# Minibinder edits against a Vibrio AAA family ATPase

The binder covered a largely hydrophobic surface of a Vibrio AAA family ATPase, where the target's N-terminus and the end of an early helix lay beside a strand and a helix near its C-terminus. The 81-residue minibinder met this surface mainly with its fourth helix, helped by its other helices and its N-terminal loop.

Target sequence: MKKILIIGNSGSGKSWLSGQLSKRLRLKEVHLDSVVWEPGGYNQKRSPETIKSELVKLSMDPSWIVEGVFGALIEELIPHADTLLFLDLNWAVCKASLLARGSESSKQLDVVEADKNFKELLTWASEYSIRTSKSSRQFHDYLFSNFSGIKVRFTSRLQVSSFAAGTAC

Starting binder: MRRSRFINFDDAQRRLRRMLRNDPAFGAFARSAYRAYARRRIDPEEFFRRLLARGRAAGYSEDDVRLLFLFLVFMGASLFQ

Predicted complex (target, then binder):
Amino acid sequence: MKKILIIGNSGSGKSWLSGQLSKRLRLKEVHLDSVVWEPGGYNQKRSPETIKSELVKLSMDPSWIVEGVFGALIEELIPHADTLLFLDLNWAVCKASLLARGSESSKQLDVVEADKNFKELLTWASEYSIRTSKSSRQFHDYLFSNFSGIKVRFTSRLQVSSFAAGTAC
Amino acid sequence: MRRSRFINFDDAQRRLRRMLRNDPAFGAFARSAYRAYARRRIDPEEFFRRLLARGRAAGYSEDDVRLLFLFLVFMGASLFQ
Repeated sequence: MKKILIIGNSGSGKSWLSGQLSKRLRLKEVHLDSVVWEPGGYNQKRSPETIKSELVKLSMDPSWIVEGVFGALIEELIPHADTLLFLDLNWAVCKASLLARGSESSKQLDVVEADKNFKELLTWASEYSIRTSKSSRQFHDYLFSNFSGIKVRFTSRLQVSSFAAGTAC
Repeated sequence: MRRSRFINFDDAQRRLRRMLRNDPAFGAFARSAYRAYARRRIDPEEFFRRLLARGRAAGYSEDDVRLLFLFLVFMGASLFQ
């Protein structure tokens, strides 16, 4: 188990679970938000050439944990993955998580810009289950259904928390 | 002829608990290897290697052993209940 994909909506716990896996399995993490966006929030998308370069690097790397919502990038990585984890949590759970983290993140940022970006994230995340783009529940479910390696679907916060509790120091 | 496929969390957990209960020798081995891993006496790769070697001898598929490894790394001792 050396190449793990974690998919699901914003606020589903993908980044937290990635961190737990990284510590326990000694695997490096890649967050697709950092592949798509320049540093400093969600204001400047990286060039297509930069994004492609990062995906090529991942395809050649012997091991990684990649988490994200971006189905087009996930689709490119699927042939290289041996494990697929789908955090298929409902919007109410995801919204609660985003609200908790959003209030923490805004403490030290430009308040006007951070508030606008957070409101845009909430709106975008609220549409995950009704969108038809590749960053949607429908497309994530399609990728999960067709994945031939080891795969697990999670449908509640309790399942994710229980899954990650086992090797606490 | 079990193959890797779509598995929800509850089904995977039930299947693995049944495996460990119905094969006490393998269950005891898996618990011991898990404890060595959890106490940092072996790394994750050695933990998987031990599970795979014993699991193959017991007739389990590599996919079943990979699933067990994943759940032991995350759920730990609660999987043996």

Every structure and outcome here was computed, and no affinity was measured. Each mutant was compared with the baseline, meaning the best design up to that point.

## 1. P44V

Here's what P44V did to this binder: it sharply lowered predicted affinity. Binder Pro44, in helix 3, had rested against target Leu25 and Arg26, and with valine no reliable complex emerged. Proline's compact, rigid ring may have set the local shape.

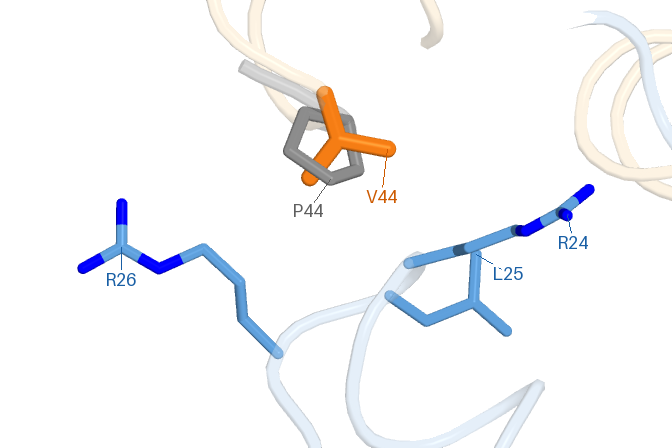
P44V beside target Arg24, Leu25 and Arg26, with the old side chain gray, the new one orange and the target's residues blue. Throughout, dashed lines are the polar contacts of just the one model drawn; the text goes by what most predictions agree on, which may be fewer bonds.

## 2. F9M

Introduced into binder helix 1, F9M gave a lower predicted affinity. Methionine kept both the backbone hydrogen bond with target Arg153 and the packing against Phe154, Gln159 and Phe163. The contacts therefore did not explain the loss, though a flat ring may suit those aromatic neighbours better than a flexible chain.

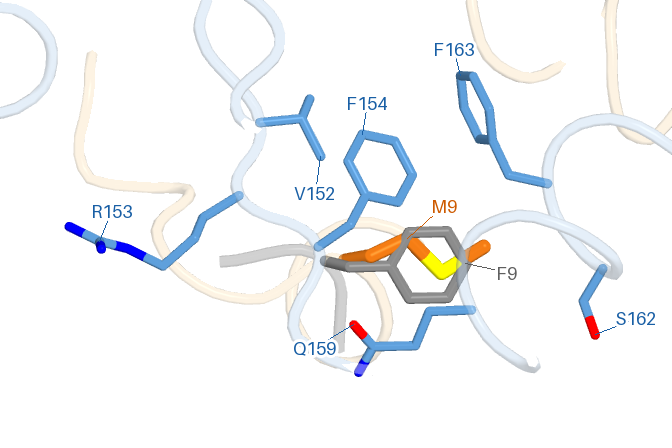
F9M with target Arg153, Phe154, Gln159 and Phe163.

## 3. F71Y

Checked in silico, F71Y looked like a major downgrade. Binder Phe71, in helix 4, had lain against target Val152 and Phe163, whereas the mutant could not be placed with confidence. The added hydroxyl probably lacked a partner on this nonpolar patch.

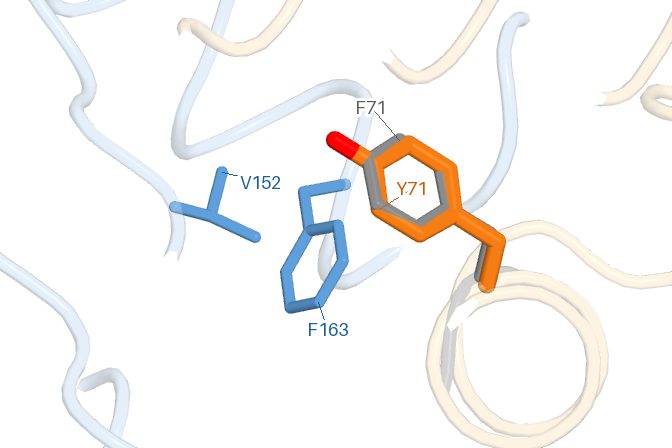
F71Y with target Val152 and Phe163.

## 4. Y37A

My reading of the prediction was that Y37A weakened binding. Binder Tyr37, in helix 2, had hydrogen-bonded to the backbone of target Arg24. Alanine only grazed target Cys169, so the missing bond was a likely cause.

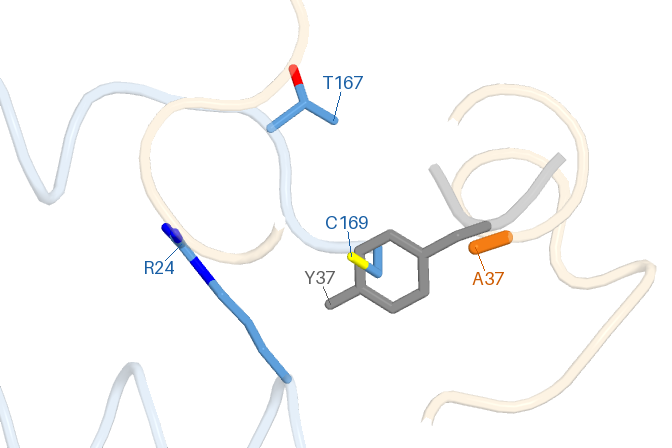
Y37A with target Arg24, Thr167 and Cys169.

## 5. F71W

Here's what F71W did: it lowered predicted affinity. Tryptophan still reached target Val152 and Phe163 from helix 4, and binder Ser4 gained a contact with target Ser148. The larger ring presumably fitted less well, despite touching the same residues.

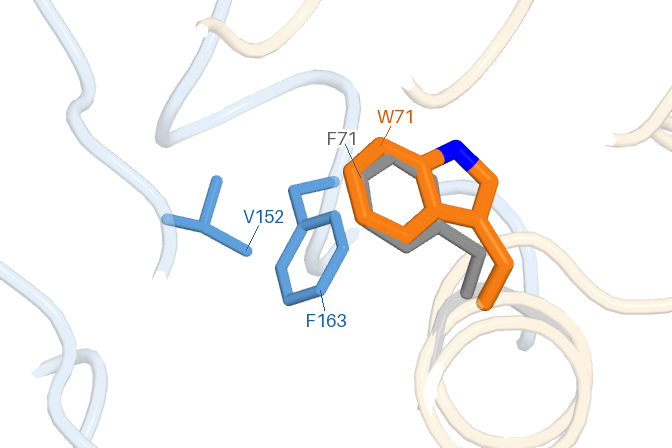
F71W with target Val152 and Phe163.

## 6. R66Y

Introduced into binder helix 4, R66Y left predicted affinity about the same. Tyrosine kept arginine's contact with target Ile150, added packing against Lys2 and Thr83, and hydrogen-bonded to Thr83. Meanwhile, binder Glu45 lost its salt bridge to target Lys2, and binder Phe6 and Leu70 lost contact with target Phe144 and Met1, respectively. Gains and losses apparently cancelled, and the edit was not kept.

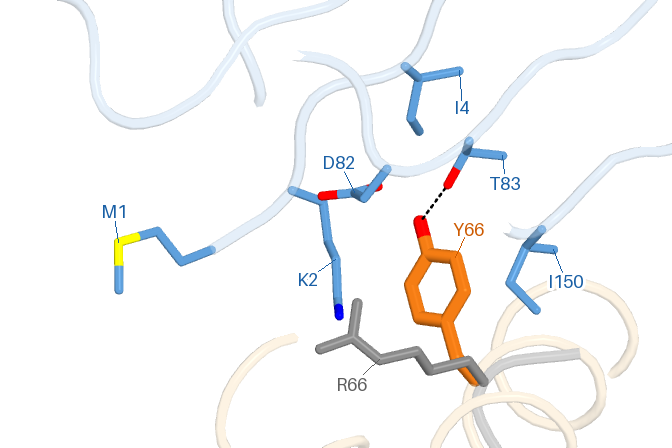
R66Y with target Met1, Lys2, Thr83 and Ile150.

## 7. F71H

Checked computationally, F71H looked like a severe downgrade. Binder Phe71 had covered target Val152 and Phe163, but histidine yielded no dependable binding mode. Its ring was probably too small and polar for this patch.

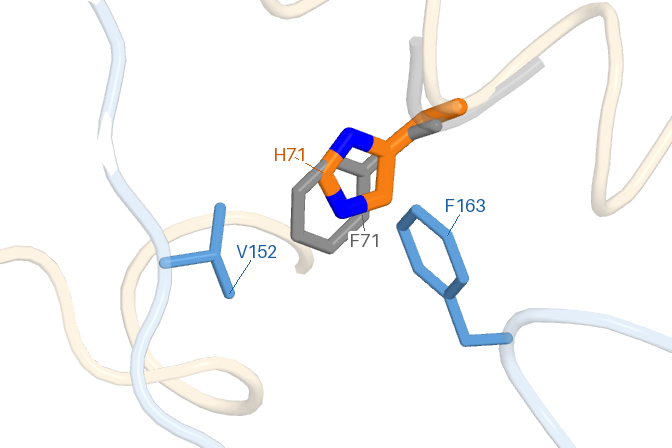
F71H with target Val152 and Phe163.

## 8. F74Y

My guess from the model was that F74Y weakened binding. In helix 4, tyrosine retained contact with target Leu17 and Phe163, and its backbone still bonded to Arg24. It lost target Leu21 and Ala164 and the backbone hydrogen bond with Gly166, while binder Phe6 came off target Phe144. Accommodating the hydroxyl may have displaced the ring.

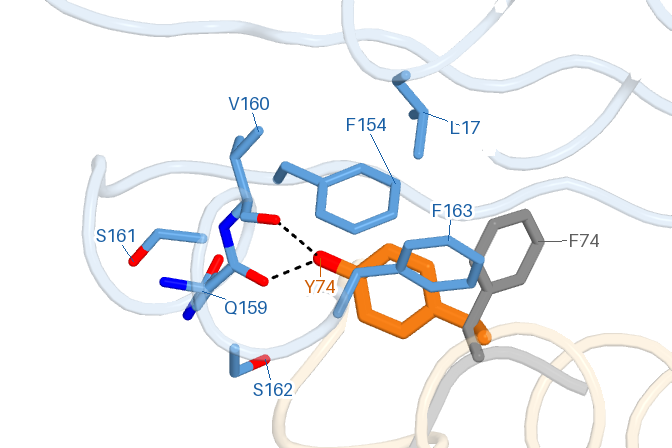
F74Y with target Leu17, Phe154 and Gln159 through Phe163.

## 9. S4K

Here's what S4K did: it left predicted affinity essentially unchanged. Neither serine nor lysine at this binder loop position touched the target consistently, which probably explained the indifference. The baseline kept Ser4.

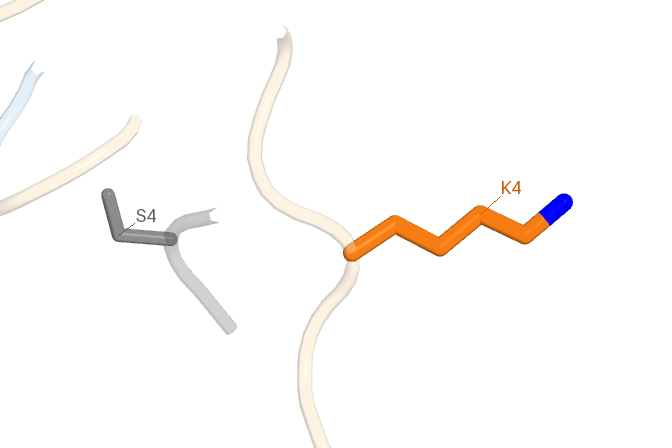
S4K, with the old binder laid onto the new pose and no target residue near enough to draw.

## 10. M75F

Introduced into binder helix 4, M75F badly compromised predicted affinity. Met75 had leaned on target Phe163, and the mutant had no trustworthy docked arrangement. A rigid ring may have been unable to fit where methionine could bend.

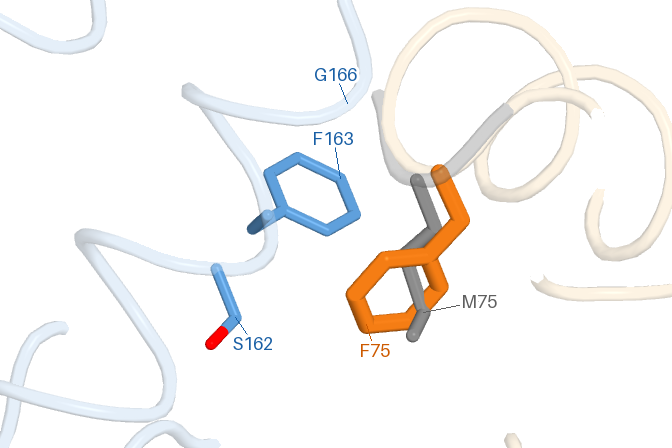
M75F with target Ser162, Phe163 and Gly166.

## 11. P44L

Checked in silico, P44L looked like a large step down. Binder Pro44's fit against target Leu25 and Arg26 gave way to an uncertain complex. As with valine, hydrophobicity was not enough, suggesting that proline's shape or backbone constraint mattered.

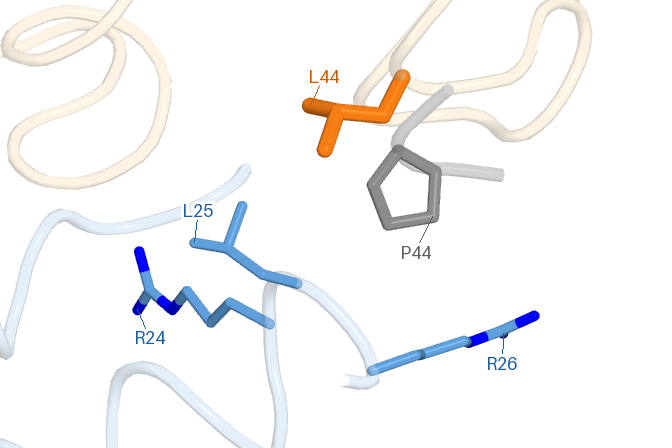
P44L with target Arg24, Leu25 and Arg26.

## 12. I7E

My reading of the prediction was that I7E strengthened binding. This binder loop residue kept its backbone hydrogen bond with target Arg153, while binder Met75 loosened from target Phe163, so the contacts offered no clear explanation. Glutamate's negative charge may have suited a target strand bearing Lys151 and Arg153. The I7E mutant became the baseline.

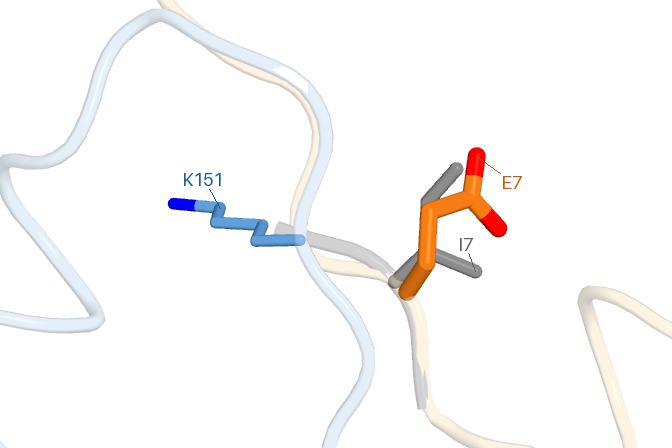
I7E with target Lys151.

## 13. M75A

Here's what M75A did to the new baseline: it greatly lowered predicted affinity. Binder Met75 had only brushed target Ser162 and Gly166, and alanine just grazed Phe163 and Gly166. Such faint contacts did not account for the drop, though methionine may have supported the binder's own packing around helix 4.

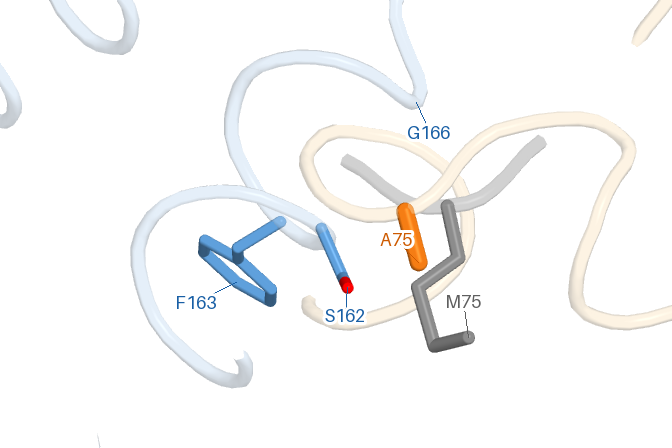
M75A with target Ser162, Phe163 and Gly166.

## 14. R5Y

Introduced into the binder's N-terminal loop, R5Y gave a much poorer predicted affinity. Arginine and tyrosine each made only marginal contact with target Lys151. Removing a positive charge near a lysine might have seemed helpful, and the contacts left the loss unexplained.

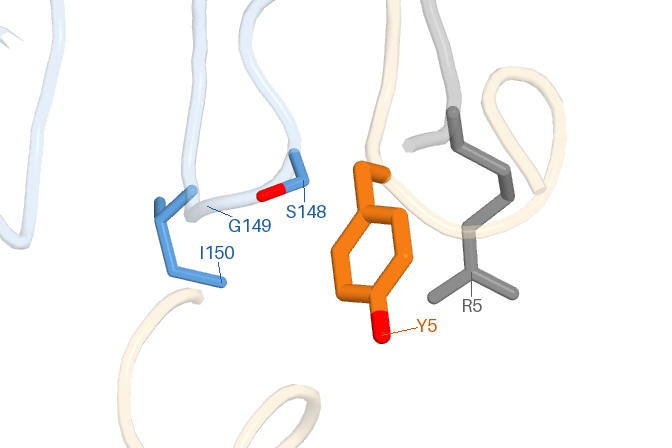
R5Y with target Ser148, Gly149 and Ile150.

## 15. F74S

Checked in silico, F74S looked like a major upgrade. In the baseline, binder Phe74 had packed against target Leu21 and Phe163. Serine gave up Leu21 but still touched Phe163 and hydrogen-bonded to its backbone. Serine's own backbone also recovered the bonds to target Arg24 and Gly166 seen in the starting design.

Elsewhere, binder Met75 regained target Phe163, while binder Phe9 and Val73 lost packing against target Val152 and Arg24, respectively. A short polar side chain plausibly let helix 4 settle against the end of the target helix, placing a hydroxyl where bulky tyrosine could not. F74S joined I7E in the baseline.

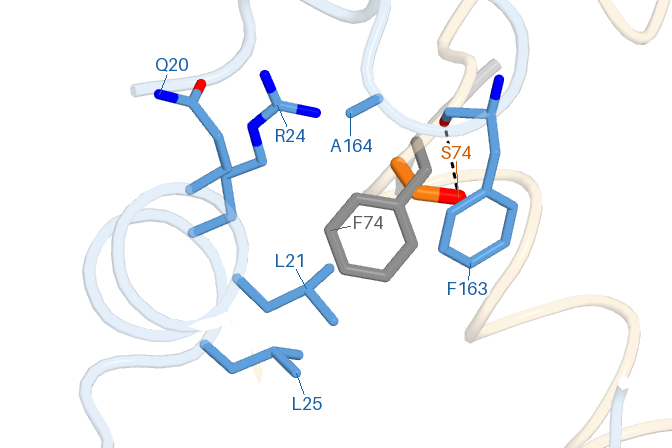
F74S with target Leu21, Arg24, Phe163 and Ala164.

## 16. F71R

My guess from the model was that F71R greatly weakened binding. Binder Phe71 had still sat on target Val152 and Phe163, and arginine produced no convincing complex. Burying a charge there was probably costly, consistent with the poor showing of the polar rings.

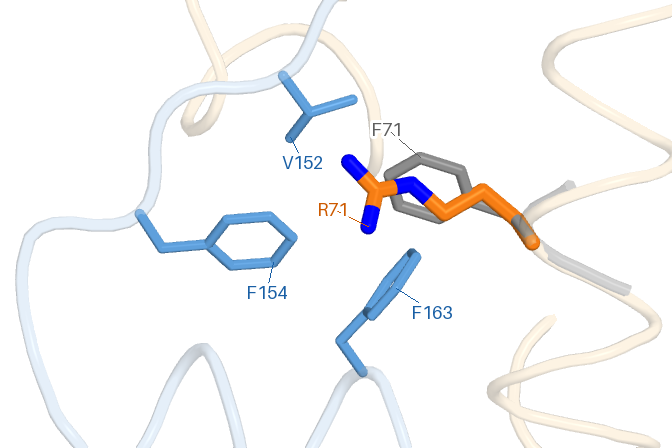
F71R laid onto the earlier design's pose, with target Val152, Phe154 and Phe163.

## The final design and what the target wants

The best design carried I7E/F74S. It was predicted to be far better than the start, and its interface was modelled with confidence.

Final binder: MRRSRFENFDDAQRRLRRMLRNDPAFGAFARSAYRAYARRRIDPEEFFRRLLARGRAAGYSEDDVRLLFLFLVSMGASLFQ

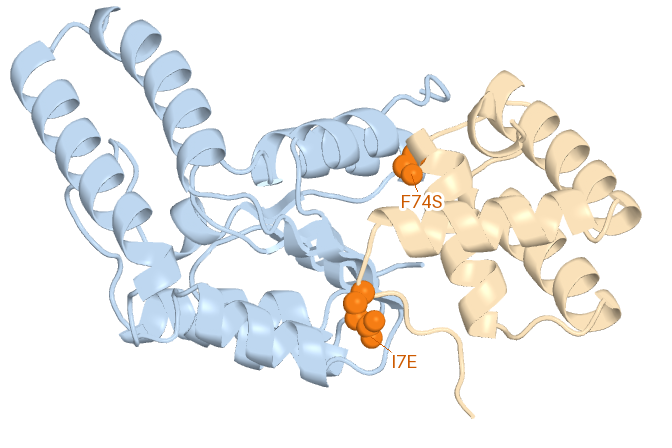
The final complex, with the target pale blue, the binder pale orange and the side chains changed by I7E/F74S as orange spheres.

The predictions favored a hydrophobic core around target Val152, Phe154 and Phe163, supplied by phenylalanines at binder positions 9 and 71 and a flexible methionine at 75. Along target Arg24 to Arg26, they favored proline at binder position 44 and a hydrogen-bonding tyrosine at 37. They also preferred glutamate at binder position 7, beside the target's basic strand, and a small serine at 74, able to bond to the target backbone.

The changes to avoid, by these predictions, were polar, charged or oversized side chains at binder position 71, aromatic rings at 74, valine or leucine at 44, and either a ring or truncation at 75. Methionine at 9, alanine at 37 and tyrosine at 5 were also disfavored. Lysine at 4 and tyrosine at 66 were tolerated but brought no predicted gain.